# A helical minibinder against a Campylobacter DUF1566 protein

The starting design is a 68-residue minibinder that lays its second and third helices across a loop-rich face of its target, a DUF1566 domain-containing protein from Campylobacter. All structures and outcomes here are computed predictions, with no binding measured.

Target: MKRYIAASLLLCGLLHAEALSPTCYRDNDKNVVICNDKKLGRLMWQDEKQGFKVTWDEAQKYCKTLSLAGYKDWRLPTKVELLSIADHSRYNPALNTAFKYIADPKYSDYWSQTKYAVNSSYPWFVGFSLGYAGLNCVYCRPFVRCVRQY

Starting binder: MIKERLEKYFSEEQVKIFFKRFEYELKEFIKQTKKRGKKFTKKDLEEYLKMLDEGADEFIKERKKELQ

In silico complex, binder last:
């Protein structure tokens, strides 16, 4: 059967791999995951044991005040950034396996800073049960995972 | 129908999870609206269903990239 990892198909596999998911690795000492994405560049993600359910405003404030890995320039991720760490071949959770922590594999929604263009009262979240983007009101309380540009 | 569209690209179990999450999210939205002393209106439901449909389309789009 076809194996995309076969050496003779390496060049073709590289084209398909470039369209797939980013390469991620975890720094266990600093509790961060670093992901390289062709379009998004190099991102550093918070990966700590925590599970606050927060409003959207609280999530933004939390990331702005976070001090982690010697950095203080953390922010709430965009919808596209959150989708980049999803793994749609998996479910419960559909999260890149470089990450150690997820609040609830079946019901973990994470805030994004991206607002719904039709109605800005609805910020996007990404649910990691399936790796899908959904909409909540600002008064609902998903979890938060901060990101920074590397 | 959203279900039939999803079933073209996802397993039966993944589709069940999608709709279970939809039901959970809607129940939470209604619950939080009531806690704030507000009524959950037909317009709120229509807006939510529109967002669900757009979310399903994006979910299918992402899966199509993987199956290409």
């Amino acid at each position: 059967m076809k194996r995309y990892i076969a050496a003779s198909l390496l060049l073709c596999g590289l084209l398909h791999a470039e369209a797939l998911s980013p390469t991620c690795y975890r720094d266990n000492d600093k509790n961060v995951v670093i992901c390289n994405d062709k379009k998004l560049g190099r991102l550093m993600w918070q990966d700590e044991k925590q599970g606050f359910k927060v409003t959207w405003d609280e999530a933004q404030k939390y990331c702005k005040t976070l001090s982690l890995a010697g950095y203080k320039d953390w922010r709430l991720p965009t919808k596209v950034e959150l989708l980049s760490i999803a793994d749609h071949s998996r479910y419960n959770p559909a999260l890149n396996t470089a990450f150690k922590y997820i609040a609830d594999p079946k019901y973990s929604d994470y805030w994004s800073q991206t607002k719904y263009a039709v109605n800005s009262s609805y910020p996007w979240f990404v649910g990691f049960s399936l790796g899908y983007a959904g909409l909540n009101c600002v008064y609902c309380r998903p979890f938060v995972r901060c990101v920074r540009q590397y | 129908m959203i279900k039939e569209r999803l079933e073209k690209y996802f397993s039966e179990e993944q589709v069940k999870i999608f709709f279970k999450r939809f039901e959970y999210e809607l129940k939470e939205f209604i619950k939080q609206t009531k806690k704030r002393g507000k009524k959950f209106t037909k317009k709120d439901l229509e807006e939510y269903l529109k967002m669900l449909d757009e979310g399903a389309d994006e979910f299918i789009k992402e899966r199509k990239k993987e199956l290409q």

On helix 2, binder E13, Q14, I17 and F18 together cover target Y91 and L130, while R21 forms a salt bridge with target D109. On helix 3, binder M51 rests on target Y116 and L135, E58 pairs with target K79, and F59, E62 and E66 gather around target H88. Each step is compared with the parent, meaning the best design so far.

## Around target L130 and Y91

F59L ranks about level with the parent. The phenylalanine touches target H88, L130 and Y132. The smaller leucine keeps the first two, and binder I17 loses touch with target L130. These losses appear affordable in this setting, but F59 stays.

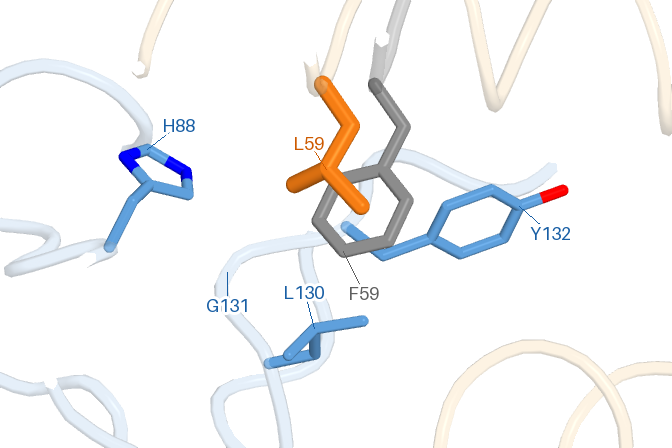
F59L beside target H88, L130, G131 and Y132, with the old side chain gray, the new one orange and target residues blue. The close-ups each come from a single predicted structure, whose polar contacts are dashed; a bond that most other predictions lack is treated as absent in the text.

I17N is predicted to bind more weakly. Isoleucine lies against target Y91 and L130, whereas the asparagine variant cannot be placed reliably. A polar amide is probably a poor cover for that hydrophobic patch.

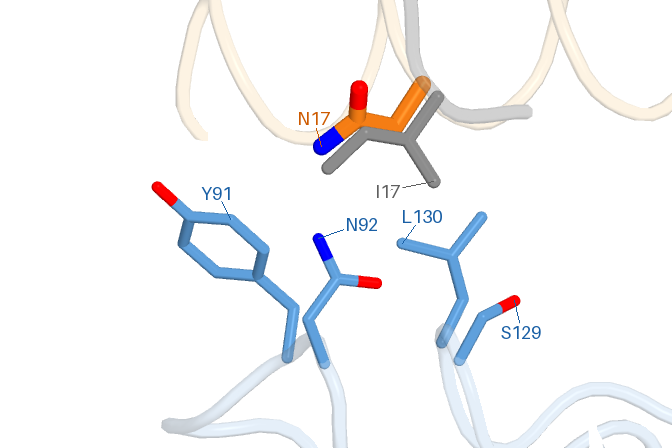
I17N with target Y91, N92, S129 and L130.

## The edges at target Y139 and H88

R36F makes no appreciable difference to the score. Arginine only grazes target Y139, and phenylalanine settles against it, but the fuller contact earns nothing and is not kept.

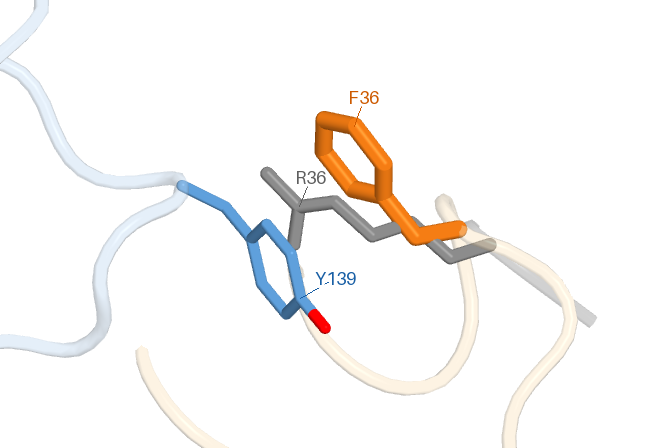
R36F near target Y139, with the old binder laid onto the new pose.

E62Q also leaves the ranking about where it was. The pose shifts, and the side chain trades target H88 for L83, apparently an even exchange. The parent stands.

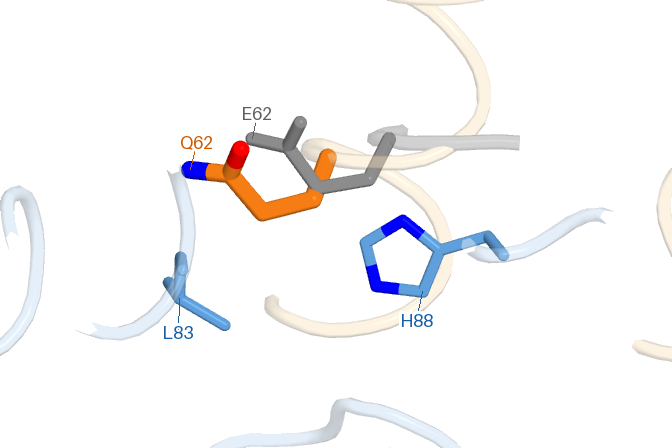
E62Q with target L83 and H88.

## The salt bridges and the rim

R21F+E62D is a predicted loss. In the parent, R21 pairs with target D109 and hydrogen-bonds to Y132, while E62 leans on target H88. Phenylalanine cannot make those polar bonds and aspartate has less reach, but the new pose is uncertain and neither change can be blamed alone.

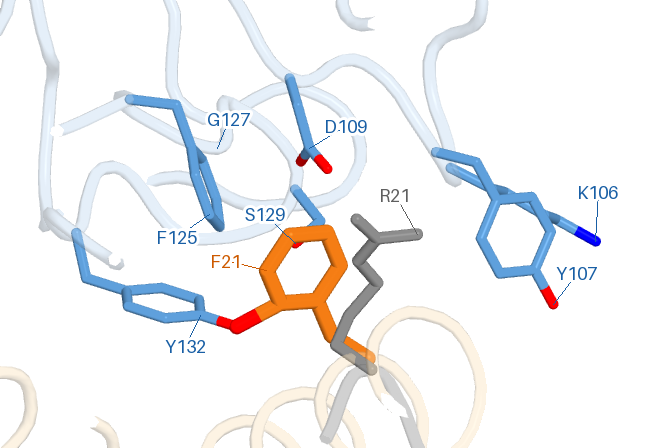
R21F among target residues including Y107, D109, F125 and Y132.

E58K ranks lower. The glutamate bridges to target K79 and touches L83, and no dependable pose emerges with lysine. Replacing an attraction with two neighbouring positive charges is the likely cost.

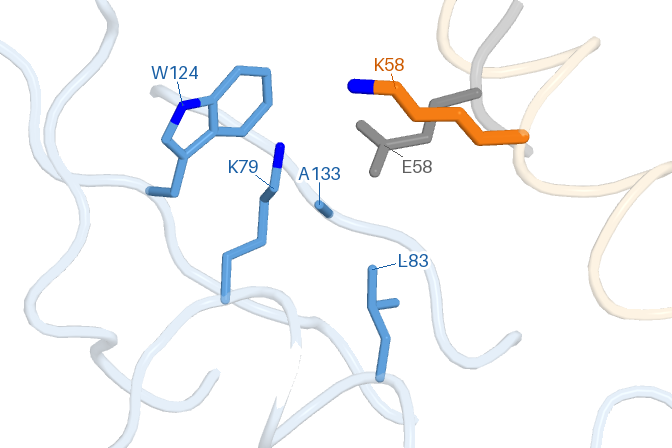
E58K with target K79, L83, W124 and A133.

With E13W, the design is expected to be a weaker binder. E13 sits against target Y91. Tryptophan could in principle stack there, but its placement is unresolved, so the contacts leave the cause open.

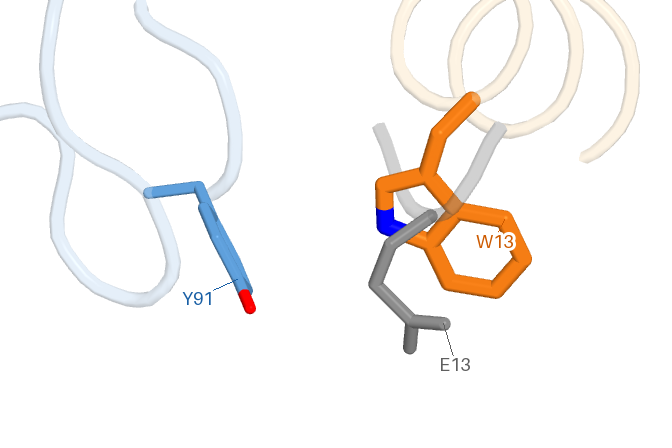
E13W next to target Y91.

E66T scores much like the parent and is not carried forward. Glutamate hydrogen-bonds to both the backbone and side chain of target H88, which threonine hardly reaches. Those bonds seem to add little, perhaps because water competes for them.

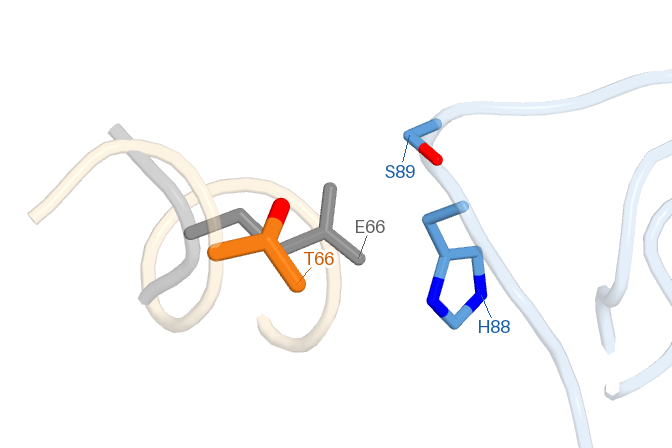
E66T with target H88 and S89.

## Helix 2 against target Y107 and D109

R21N brings a large predicted gain and becomes the parent. Asparagine gives up the salt bridge to target D109 and the hydrogen bond to Y132, but lies against target Y107 and Y132 and hydrogen-bonds to S129. Binder Y24 now bonds to target K53 and touches Y107, and binder E25 meets target D109. On helix 3, M51 loses target Y116, and F59 and E62 lose target H88. The shorter polar side chain may let helix 2 seat more closely, which would outweigh the lost contacts.

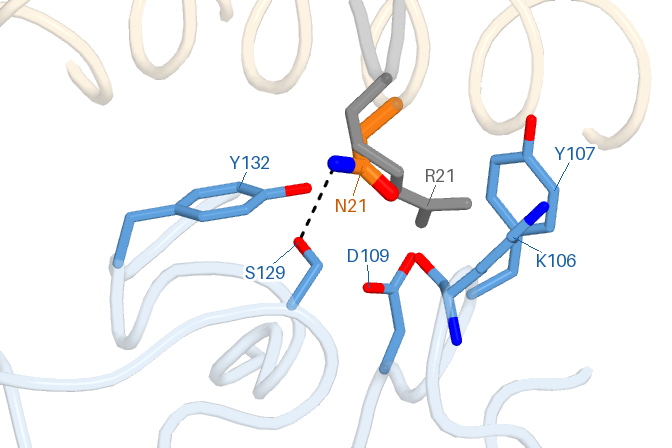
R21N with target K106, Y107, D109, S129 and Y132.

K20E ranks higher and is kept. Lysine skims target Y107, and glutamate only skims K106 and Y107, while binder E58 gains contact with target W124. Charges act without close packing, so an acid near target K106 is a plausible explanation.

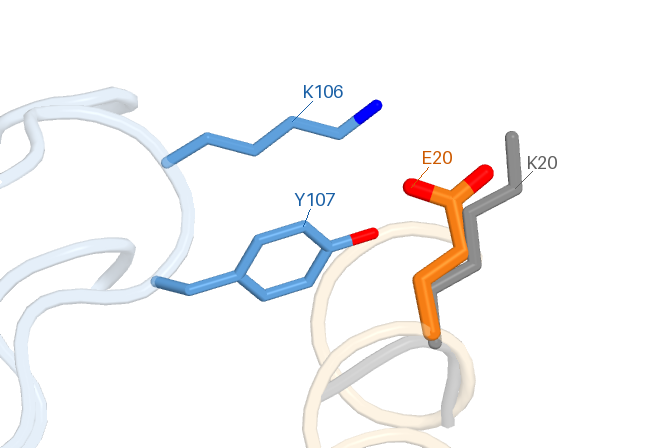
K20E near target K106 and Y107.

N21D+F59L is far inferior by the score. In the parent, N21 bonds to target S129 and F59 covers target L130 and Y132, but the variant has no trustworthy pose. Aspartate removes a hydrogen-bond donor and puts negative charge near target D109. That could hurt, though the leucine could also account for the drop.

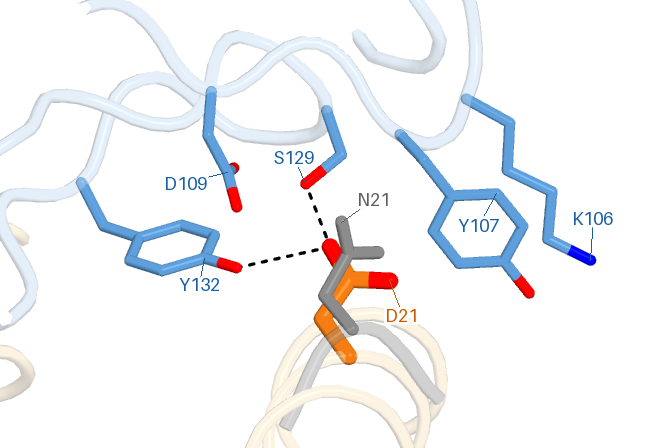
N21D with target K106, Y107, D109, S129 and Y132.

## Across the face, from target H88 to N136

Y48Q+E66F is predicted to bind more tightly, and both changes join the parent. Q48 rests on target N136, which the tyrosine scarcely reached. F66 stays against target H88, exchanging a hydrogen bond for contact between rings, and binder M51 regains target Y116. Better packing at either end of this stretch of helix 3 could be responsible, so the credit belongs to the pair.

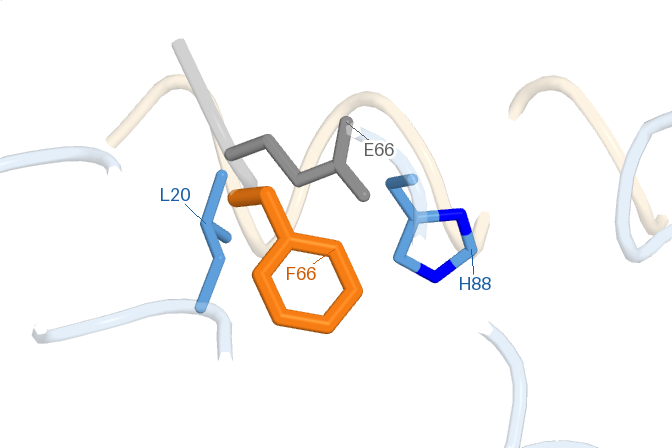
E66F with target L20 and H88.

E20V produces a large predicted loss. Valine makes fuller contact with target Y107, but removes the acid near target K106. Elsewhere, binder N21, M51 and E58 lose target Y107, Y116 and W124, respectively. Together with K20E, this suggests that negative charge matters more here than packing, and valine's poor fit to helices may add to the cost.

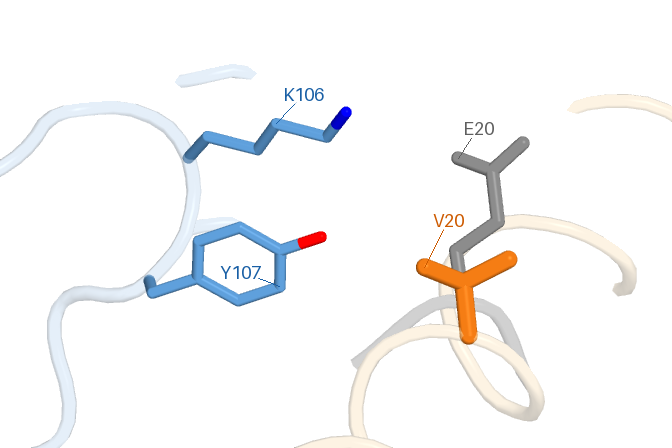
E20V near target K106 and Y107.

F59L, made alone on the current parent, ranks far lower. Leucine still touches target L130 and Y132, but binder E58 loses both its bridge to target K79 and its contact with W124, and binder E54 leaves target Y116. New contacts from binder E25 to target Y132 and binder E62 to target H88 do not compensate. The same change was neutral at the start, so the ring may help position helix 3 in this particular arrangement. It also means the N21D+F59L result cannot be pinned on the aspartate.

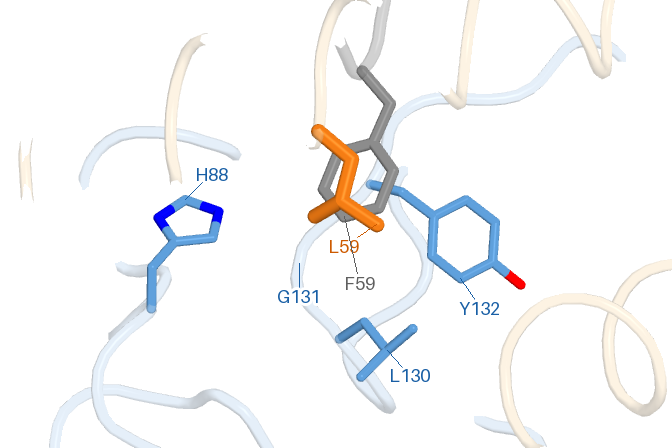
F59L with target H88, L130, G131 and Y132.

M51I is inferior by the score. Methionine stretches across target Y116, Y122, L135 and N136, while isoleucine retains only Y122 and L135. The shorter, branched side chain probably cannot span this patch.

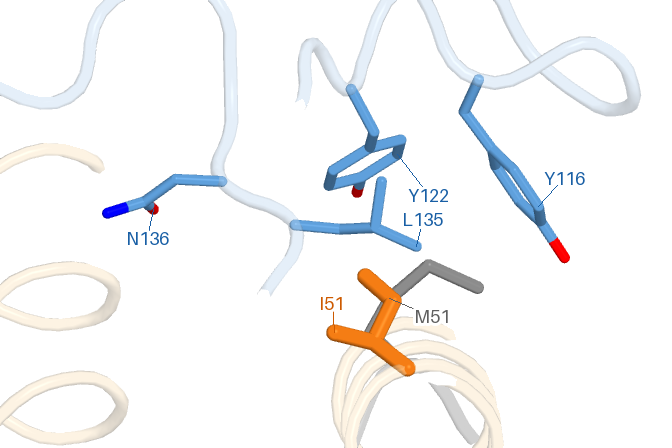
M51I with target Y116, Y122, L135 and N136.

E25N+M51I is expected to give a weaker binder. E25 sits close to the like charge of target D109, yet it touches target F125 and C137 and hydrogen-bonds to Y132 and N136. Asparagine replaces all this with a hydrogen bond to target D109, and binder N21 loses target Y132. I51 shows the same shortfall as before and is already a loss alone, so the share due to E25N is unclear. Removing the repulsion does not rescue it.

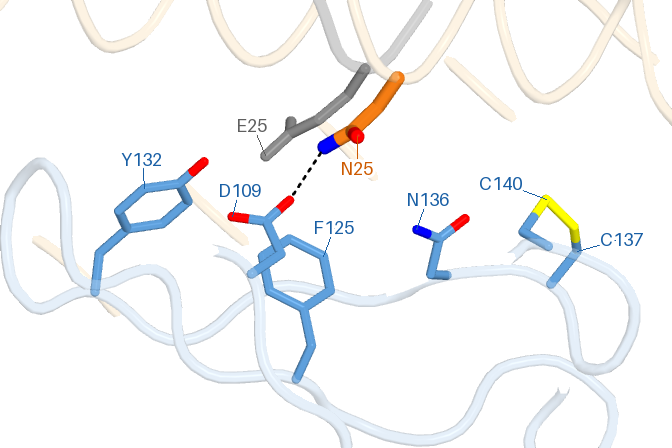
E25N with target D109, F125, Y132, N136, C137 and C140.

## The whole interface

The best design carries K20E+R21N+Y48Q+E66F. It ranks far higher than the start, and its interface is predicted with confidence.

Final binder: MIKERLEKYFSEEQVKIFFENFEYELKEFIKQTKKRGKKFTKKDLEEQLKMLDEGADEFIKERKKFLQ

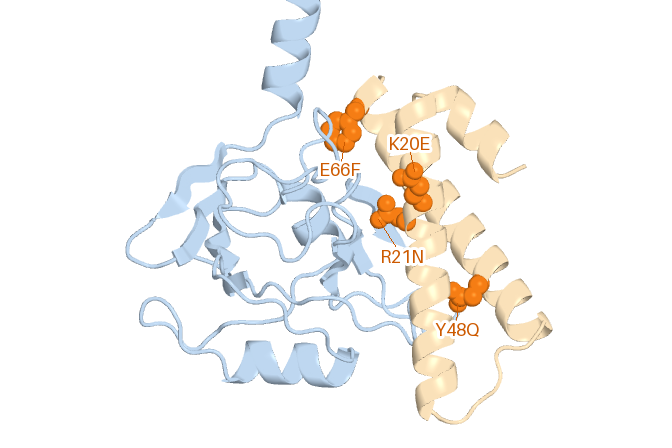
The final complex, with the target pale blue, the binder pale orange and the side chains that differ from the start as orange spheres.

On binder helix 2, the predictions favor a compact, neutral polar residue at 21, bonding to target S129 beside Y107 and Y132, with binder Y24 and E25 making further hydrogen bonds. They also favor an acid at 20 near target K106 and a hydrophobic residue at 17 over target Y91 and L130.

On helix 3, they favor a long, flexible methionine at 51, an acid at 58 facing target K79 and, in the final arrangement, phenylalanine at 59. Q48 and F66 are supported as a pair, while the single changes tried at 36, 62 and 66 make little difference on the starting design.

They argue against a polar amide at 17, tryptophan at 13, valine at 20, isoleucine at 51 and positive charge at 58. Leucine at 59 is also best avoided, and shows why a tolerated change needs checking again once the parent has changed.